Q: The target is deoxyribonucleoside 5-monophosphate phosphatase from Enterobacteriaceae.

Target sequence: MTWISTFTGRHFNYTAPSVDDVDIHDIAHHLSLINRFCGATHWPYSVAQHSIGASYLVPPEFAFEALMHDAHEAYVSDMMSPLKLLLPDYQRVENNVEVIVRLRYGLPLKTIYGHPRFCNTDF

Starting binder sequence: SLEDKIEELMKEYLNAEDLSPEERRELARKMYELFAKAFVEAFKSKKKGKKKKFFSHDAFEAIFTFLYKIFKPR

Predicted starting complex, target first:
Amino acid sequence: MTWISTFTGRHFNYTAPSVDDVDIHDIAHHLSLINRFCGATHWPYSVAQHSIGASYLVPPEFAFEALMHDAHEAYVSDMMSPLKLLLPDYQRVENNVEVIVRLRYGLPLKTIYGHPRFCNTDF
Amino acid sequence: SLEDKIEELMKEYLNAEDLSPEERRELARKMYELFAKAFVEAFKSKKKGKKKKFFSHDAFEAIFTFLYKIFKPR
């Protein structure tokens, strides 16, 4: 079995992902329940919260890309970089899912203003 | 509090089905400004070792969806 049922009841297939299987309501719901840093925080800190914050910290013309920069994590979760380095097969699947999600929403295939840098933005 | 004001505006937007496009844009602008203030305040508190919770996951789901609608290109 290489697919999952999403919150809205869609099927998302990891070996053959389709832009037609991506839904914003699934993304918003899933990201609100996926916590960053493997939960190593004193309070819940979701990918949704991070994405909202990132959208406020960039120039307005990049707000949509910032909001959506981790949207693919709705399907693959938020895995910390040291662990990803040990798991090239996961990283390959994550990259494919990220491409499909970015195509679905018309996003550049490479991030402007540092996709992983939003959490380190100076104020 | 800023969190209470944000929650009230978000409920108003989510329950309003007769808003014109201009009214939606104005409400979104108000909410965006309050969210920016709230996020800055929370970040400063976290940096100083103090901890502050904003919203439930339901609230972040709704805020994410709202900002998607506002920021999405045509």

A: All structures and binding outcomes here are computed predictions rather than measurements.

Q: The first step is H57→Y. In binder helix 3, H57 rests on target S32 and L33. What is the expected outcome?

A: Likely comparable to the parent sequence, which is retained. Tyrosine meets the same residues, so the larger ring seems to add little.

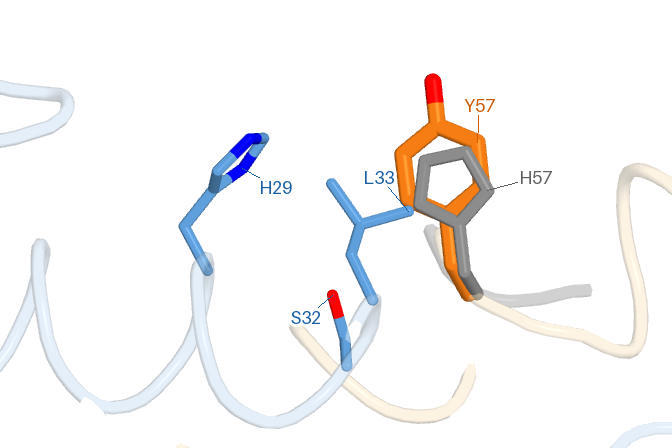
H57→Y beside target H29, S32 and L33, with the old side chain gray, the new one orange and target residues blue. Only one of the repeated predictions is pictured each time, with dashes for its possible hydrogen bonds; a bond that most other predictions lack is treated as absent in the text.

Q: Next is F43→D/H57→N/F71→Y. F43 in helix 2 has no steady partner; in helix 3, H57 touches target S32 and L33, and F71 target A63 and F64. Is predicted binding stronger or weaker?

A: Neither, so the parent stays. D43 remains unengaged and N57 keeps histidine's partners. Y71 adds target L67 and a hydrogen bond to S55, without net benefit in this combination.

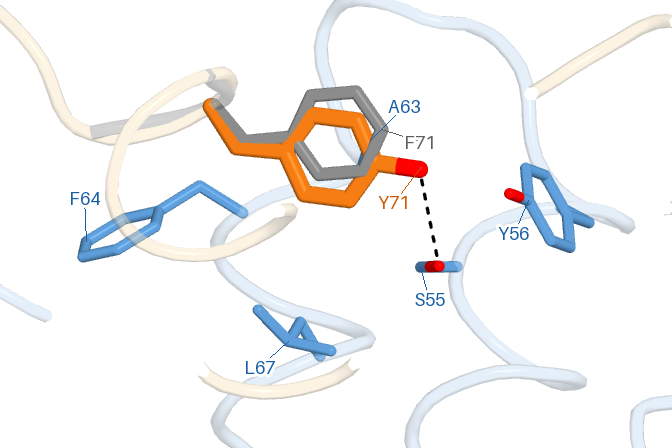
F71→Y with target S55, Y56, A63, F64 and L67.

Q: Y32 in helix 2 lies against target Y56. How does Y32→L affect the modelled bound state?

A: It is essentially unaltered, and the mutation is set aside. Leucine still meets Y56, suggesting that this contact needs no aromatic ring.

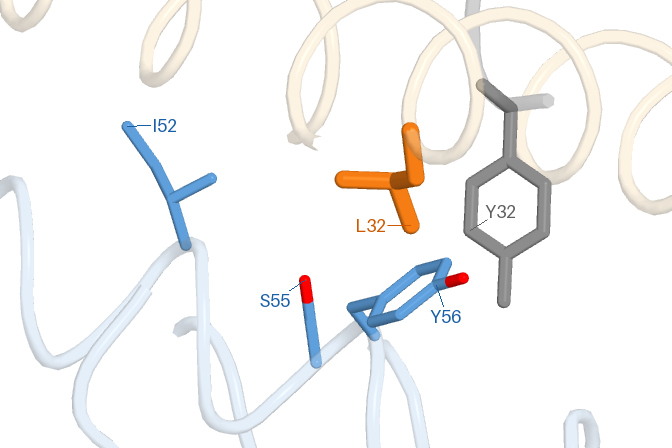
Y32→L with target I52, S55 and Y56.

Q: F39 in helix 2 only grazes target Q49. What happens to the predicted grip with F39→Y?

A: It stays about the same, as does the parent. Tyrosine meets target F123, but that contact apparently contributes little.

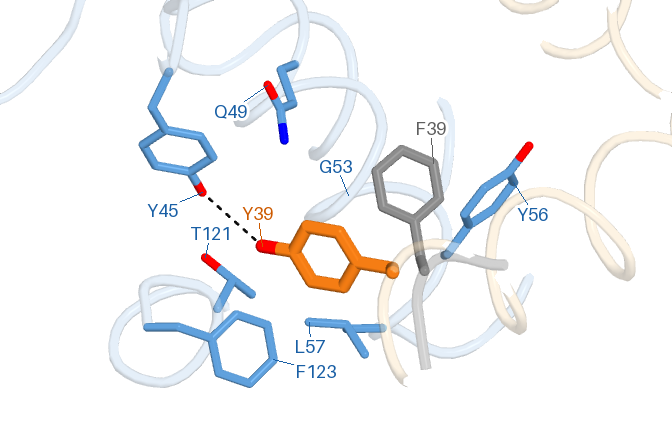
F39→Y near target Q49, Y56 and F123.

Q: The binder's loop residue K51 leans on target W43. Is K51→D a predicted gain, loss or neutral?

A: Neutral, and not kept. Aspartate has no steady partner, so lysine's contact seems dispensable.

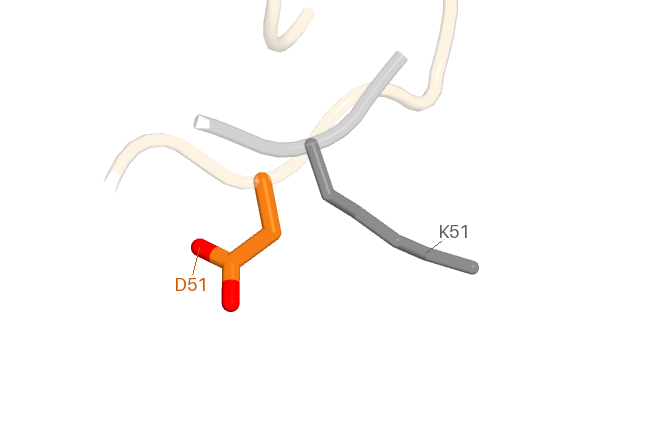
K51→D with the old binder overlaid on the new pose and no target residue close enough to draw.

Q: Take A36→P/F43→L/K72→L. In helix 2, A36 brushes target Y56 and F43 is unengaged; K72, just past helix 3, touches target F64. What is expected?

A: Likely impaired, so the parent stands. P36 meets target Y56, L43 reaches F123 and L72 keeps F64. These contacts don't explain the decline; proline may disturb the helix, but it is not tested alone.

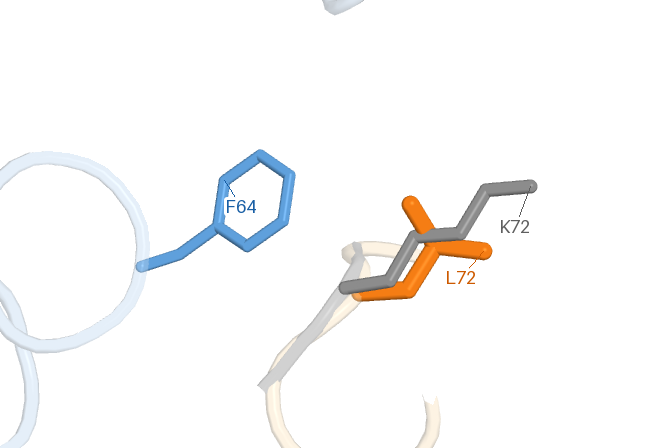
K72→L beside target F64.

Q: Now K51→G/E61→W/L67→V. K51 touches target W43. In helix 3, E61 touches target A28 and hydrogen-bonds to H29, while L67 meets target I52 and L67. Stronger or weaker in the prediction?

A: Weaker, and discarded. G51 makes a backbone hydrogen bond to target W43, and W61 adds F7 but drops the bond to H29. V67 loses target I52, and binder Y68 loses target M68. Looser helix 3 packing may outweigh the additions.

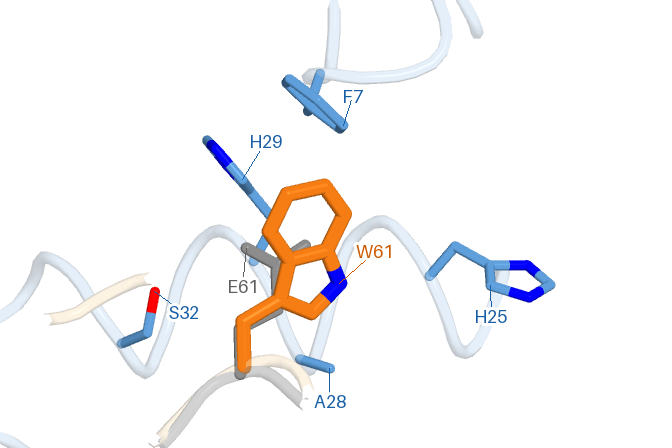
E61→W with target F7, H25, A28, H29 and S32.

Q: Consider E61→L/F64→D/Y68→M, all in helix 3. E61 bonds to target H29. Binder F64 sits among target I27, A28, L31, A48, S51, I52, L67 and M68, and Y68 against target I24, F64, M68 and Y105. How does the modelled bound state respond?

A: Its stability is about unchanged, and the parent stays. However, the binder adopts a different pose, with none of the new residues in steady contact. This is therefore no evidence that the original greasy pocket accepts aspartate.

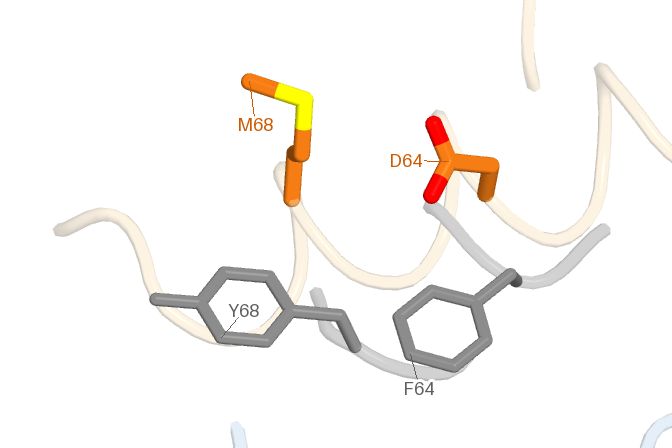
F64→D/Y68→M with the old binder overlaid on the new pose and no target residue close enough to draw.

Q: What does K51→E, at the loop contact with target W43, do to the predicted grip?

A: It stays much the same, so lysine remains. Like aspartate, glutamate finds no steady partner, suggesting that charge matters little here.

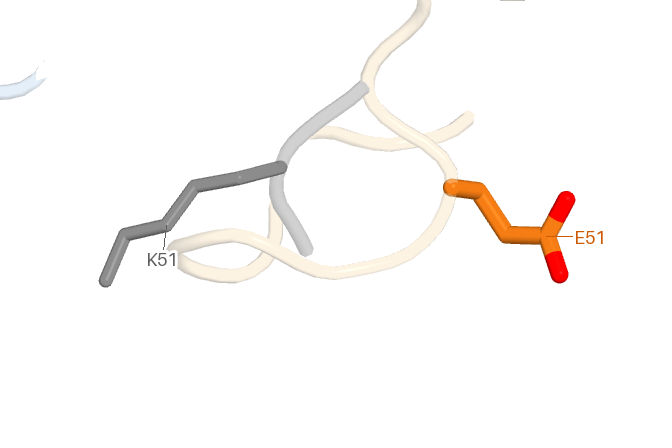
K51→E with the old binder overlaid on the new pose and no target residue close enough to draw.

Q: Next is F43→L/F64→V/Y68→V. F43 is unengaged, binder F64 fills the pocket around target L31 and I52, and Y68 lies by target I24 and Y105. Predicted gain, loss or neutral?

A: A large loss, and dropped. No reliable pose emerges, so new contacts cannot be assigned. Valines are probably too short to replace the rings, though the mutations are not separated.

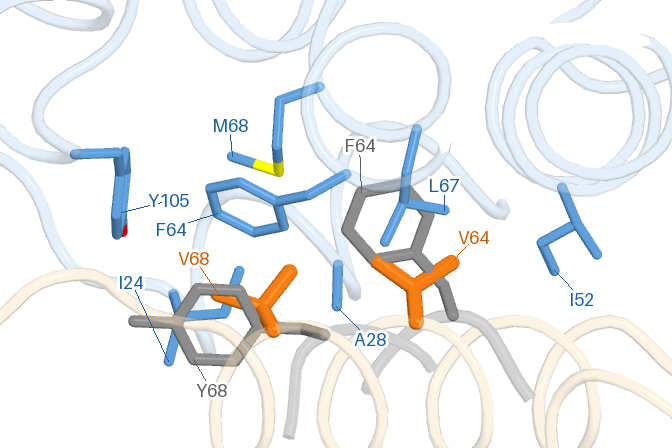
F64→V/Y68→V near target I24, I52, M68 and Y105.

Q: F60 in helix 3 presses on target Q49 and I52. What is expected of F60→I?

A: Likely improved, and this becomes the parent sequence. Isoleucine keeps target Q49 and trades I52 for S32 and A48. A compact, branched side chain may fit this spot better than a flat ring.

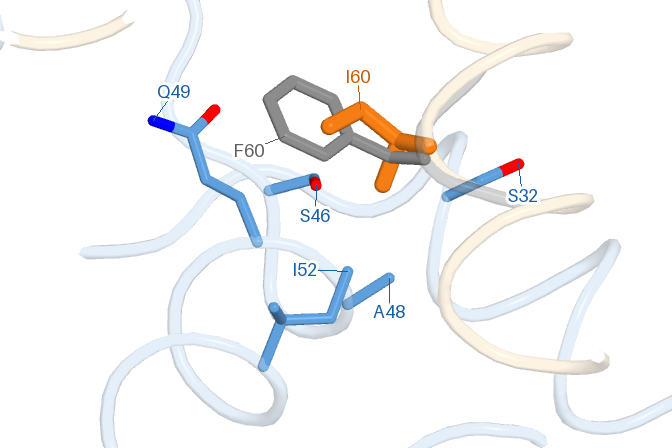
F60→I with target S32, S46, A48, Q49 and I52.

Q: Now Y32→L/K46→Y/F71→L. In this parent, Y32 touches target Y56 and hydrogen-bonds to S55, K46 in helix 2 meets target H42 and W43, and F71 meets target A63 and F64. Is predicted binding stronger or weaker?

A: Much stronger, and all three are carried forward. L32 nestles against target I52, S55 and Y56. Y46 keeps lysine's partners and adds a hydrogen bond to H42, while L71 keeps phenylalanine's. Binder R29 and A36 now touch target Y56, with R29 also bonding to its backbone. Helix 2 seems better seated, but no single mutation earns the credit; Y32→L alone was neutral in the earlier parent.

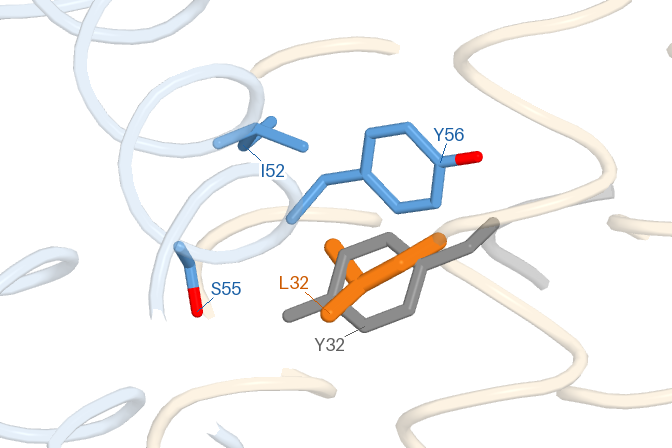
Y32→L with target I52, S55 and Y56.

Q: Take E33→Y/L71→F/P73→M. E33 in helix 2 touches target Y56, L71 touches target A63 and F64, and P73 in the tail rests on that same F64. What happens to the modelled bound state?

A: It is greatly destabilised, so the parent stays. F71 adds target S55 and L67, but Y33 and M73 have no steady partners. Binder R29 loses target Y56 and L32 loses I52, suggesting that helix 2 sits less well despite new contacts elsewhere.

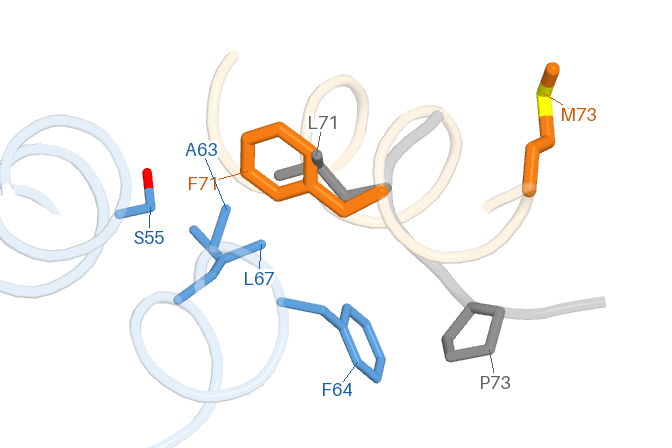
L71→F/P73→M with target S55, A63, F64 and L67.

Q: What about P73→N alone, at that contact with target F64? How does the predicted grip change?

A: It loosens sharply, and proline stays. Asparagine makes no steady contact. Binder R29 and L32 again lose target Y56 and I52 respectively, although L32, F35 and F54 pick up other contacts. Proline's rigid ring may hold the tail against the target; why the distant helix responds is unclear.

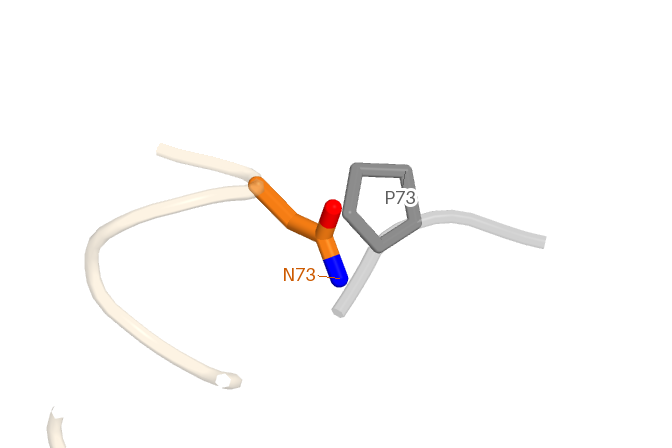
P73→N with the old binder overlaid on the new pose and no target residue close enough to draw.

Q: E61 touches target A28 and hydrogen-bonds to H29. Is E61→K a predicted gain, loss or neutral?

A: Neutral, so glutamate remains. Lysine preserves the packing and the bond. Histidine can donate or accept hydrogen bonds, which may explain why either charge serves.

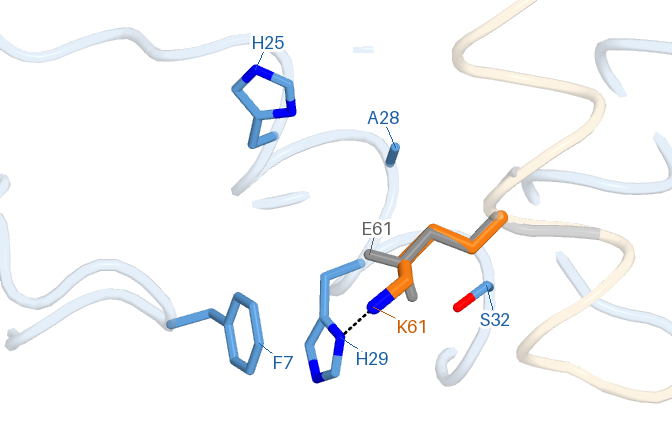
E61→K with target F7, H25, A28, H29 and S32.

Q: Next is A36→L/F64→Y/L67→M. A36 touches target Y56 and F123, binder F64 fills its pocket, and binder L67 meets target I52 and L67. What is expected?

A: Likely severely impaired, and not kept. L36 only skims target Y56. Y64 bonds to the backbone of target L67 but loses M68, and M67 loses I52. Binder R29 also leaves target Y56. Crowding at position 36 or a buried hydroxyl at 64 could be responsible.

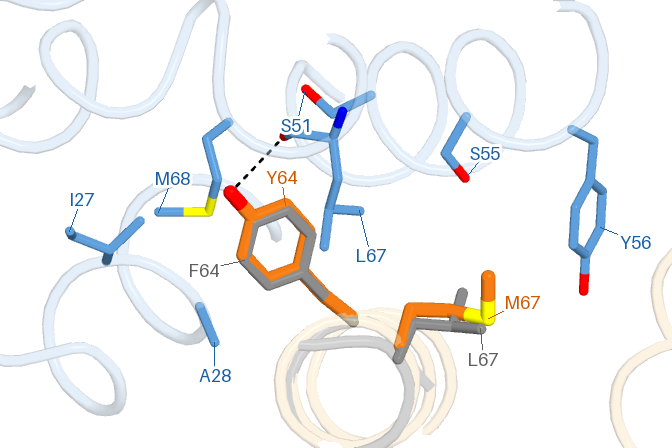
F64→Y/L67→M amid target I27, A28, S51, L67 and M68.

Q: K72 in the tail touches target F64. Does K72→I give stronger or weaker predicted binding?

A: Neither, and the parent stands. The pose shifts, but isoleucine still meets target F64. Lysine's carbon chain may already supply the packing needed.

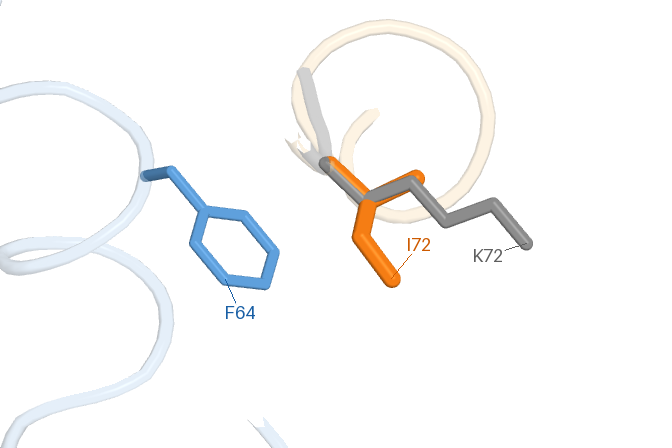
K72→I beside target F64.

Q: Consider A42→F/I63→K/F64→R. A42 in helix 2 touches target W43, I63 in helix 3 touches target I52, and binder F64 occupies the pocket. How does the modelled bound state fare?

A: It is destabilised, so the parent stays. In a different pose, F42 meets target I52, Y56 and L67, K63 meets G53, and R64 has no steady partner. The cost of burying charge probably disfavors the original arrangement.

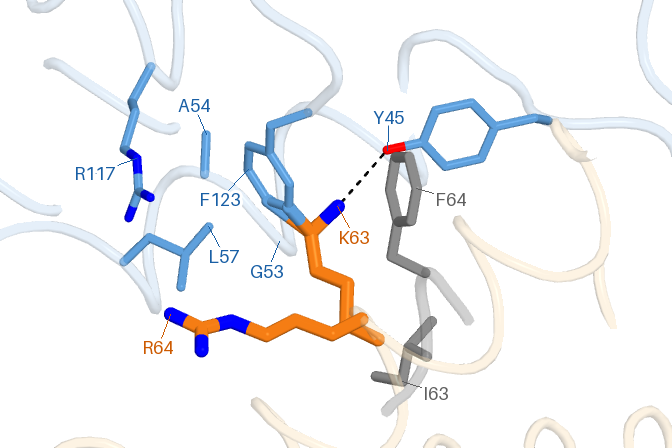
I63→K/F64→R near target Y45, G53, L57 and F123, with the old binder overlaid on the new pose.

Q: A36 sits against target Y56 and F123. What does A36→R do to the predicted grip?

A: It loosens greatly, and alanine stays. Arginine keeps target Y56 but loses F123, while binder R29 loses Y56 and L32 loses I52. A long side chain may stop helix 2 from settling closely, which also fits the variant containing L36.

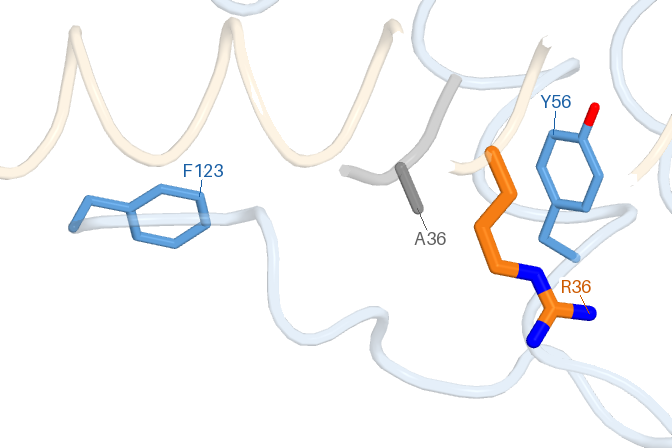
A36→R with target Y56 and F123.

Q: Which design is best overall?

A: The one carrying Y32→L/K46→Y/F60→I/F71→L. It is predicted to bind far better than the start, with a confidently modelled interface.

Final sequence: SLEDKIEELMKEYLNAEDLSPEERRELARKMLELFAKAFVEAFKSYKKGKKKKFFSHDAIEAIFTFLYKILKPR

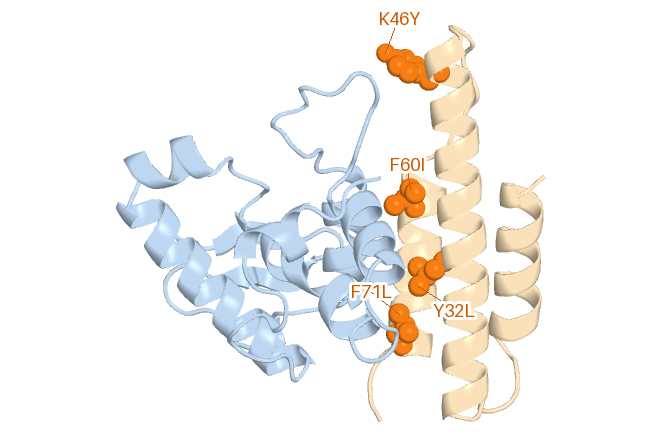
The whole final complex, with the target pale blue, the binder pale orange and side chains that differ from the start as orange spheres.

Q: What does this target want from a binder?

A: The predictions favor a hydrophobic face on helix 3: F64 in the pocket around target L31, I52 and M68, Y68 by target I24 and Y105, and I63 and L67 against target I52. At binder position 60, isoleucine is preferred to phenylalanine. Beyond the helix, they favor proline at 73 against target F64.

On helix 2, they favor close packing around target Y56 through R29, L32 and a small A36, with Y46 bonding to target H42. The support for L32, Y46 and L71 is as a set. Binder positions 51, 57, 61 and 72 appear more forgiving.

The predictions argue against bulk or proline at 36 and against replacing P73. Small or charged residues at 64, and shrinking Y68, also look risky, although those changes appear only in combinations. An added contact or hydrogen bond does not by itself improve predicted binding; what seems to matter is keeping both helices seated.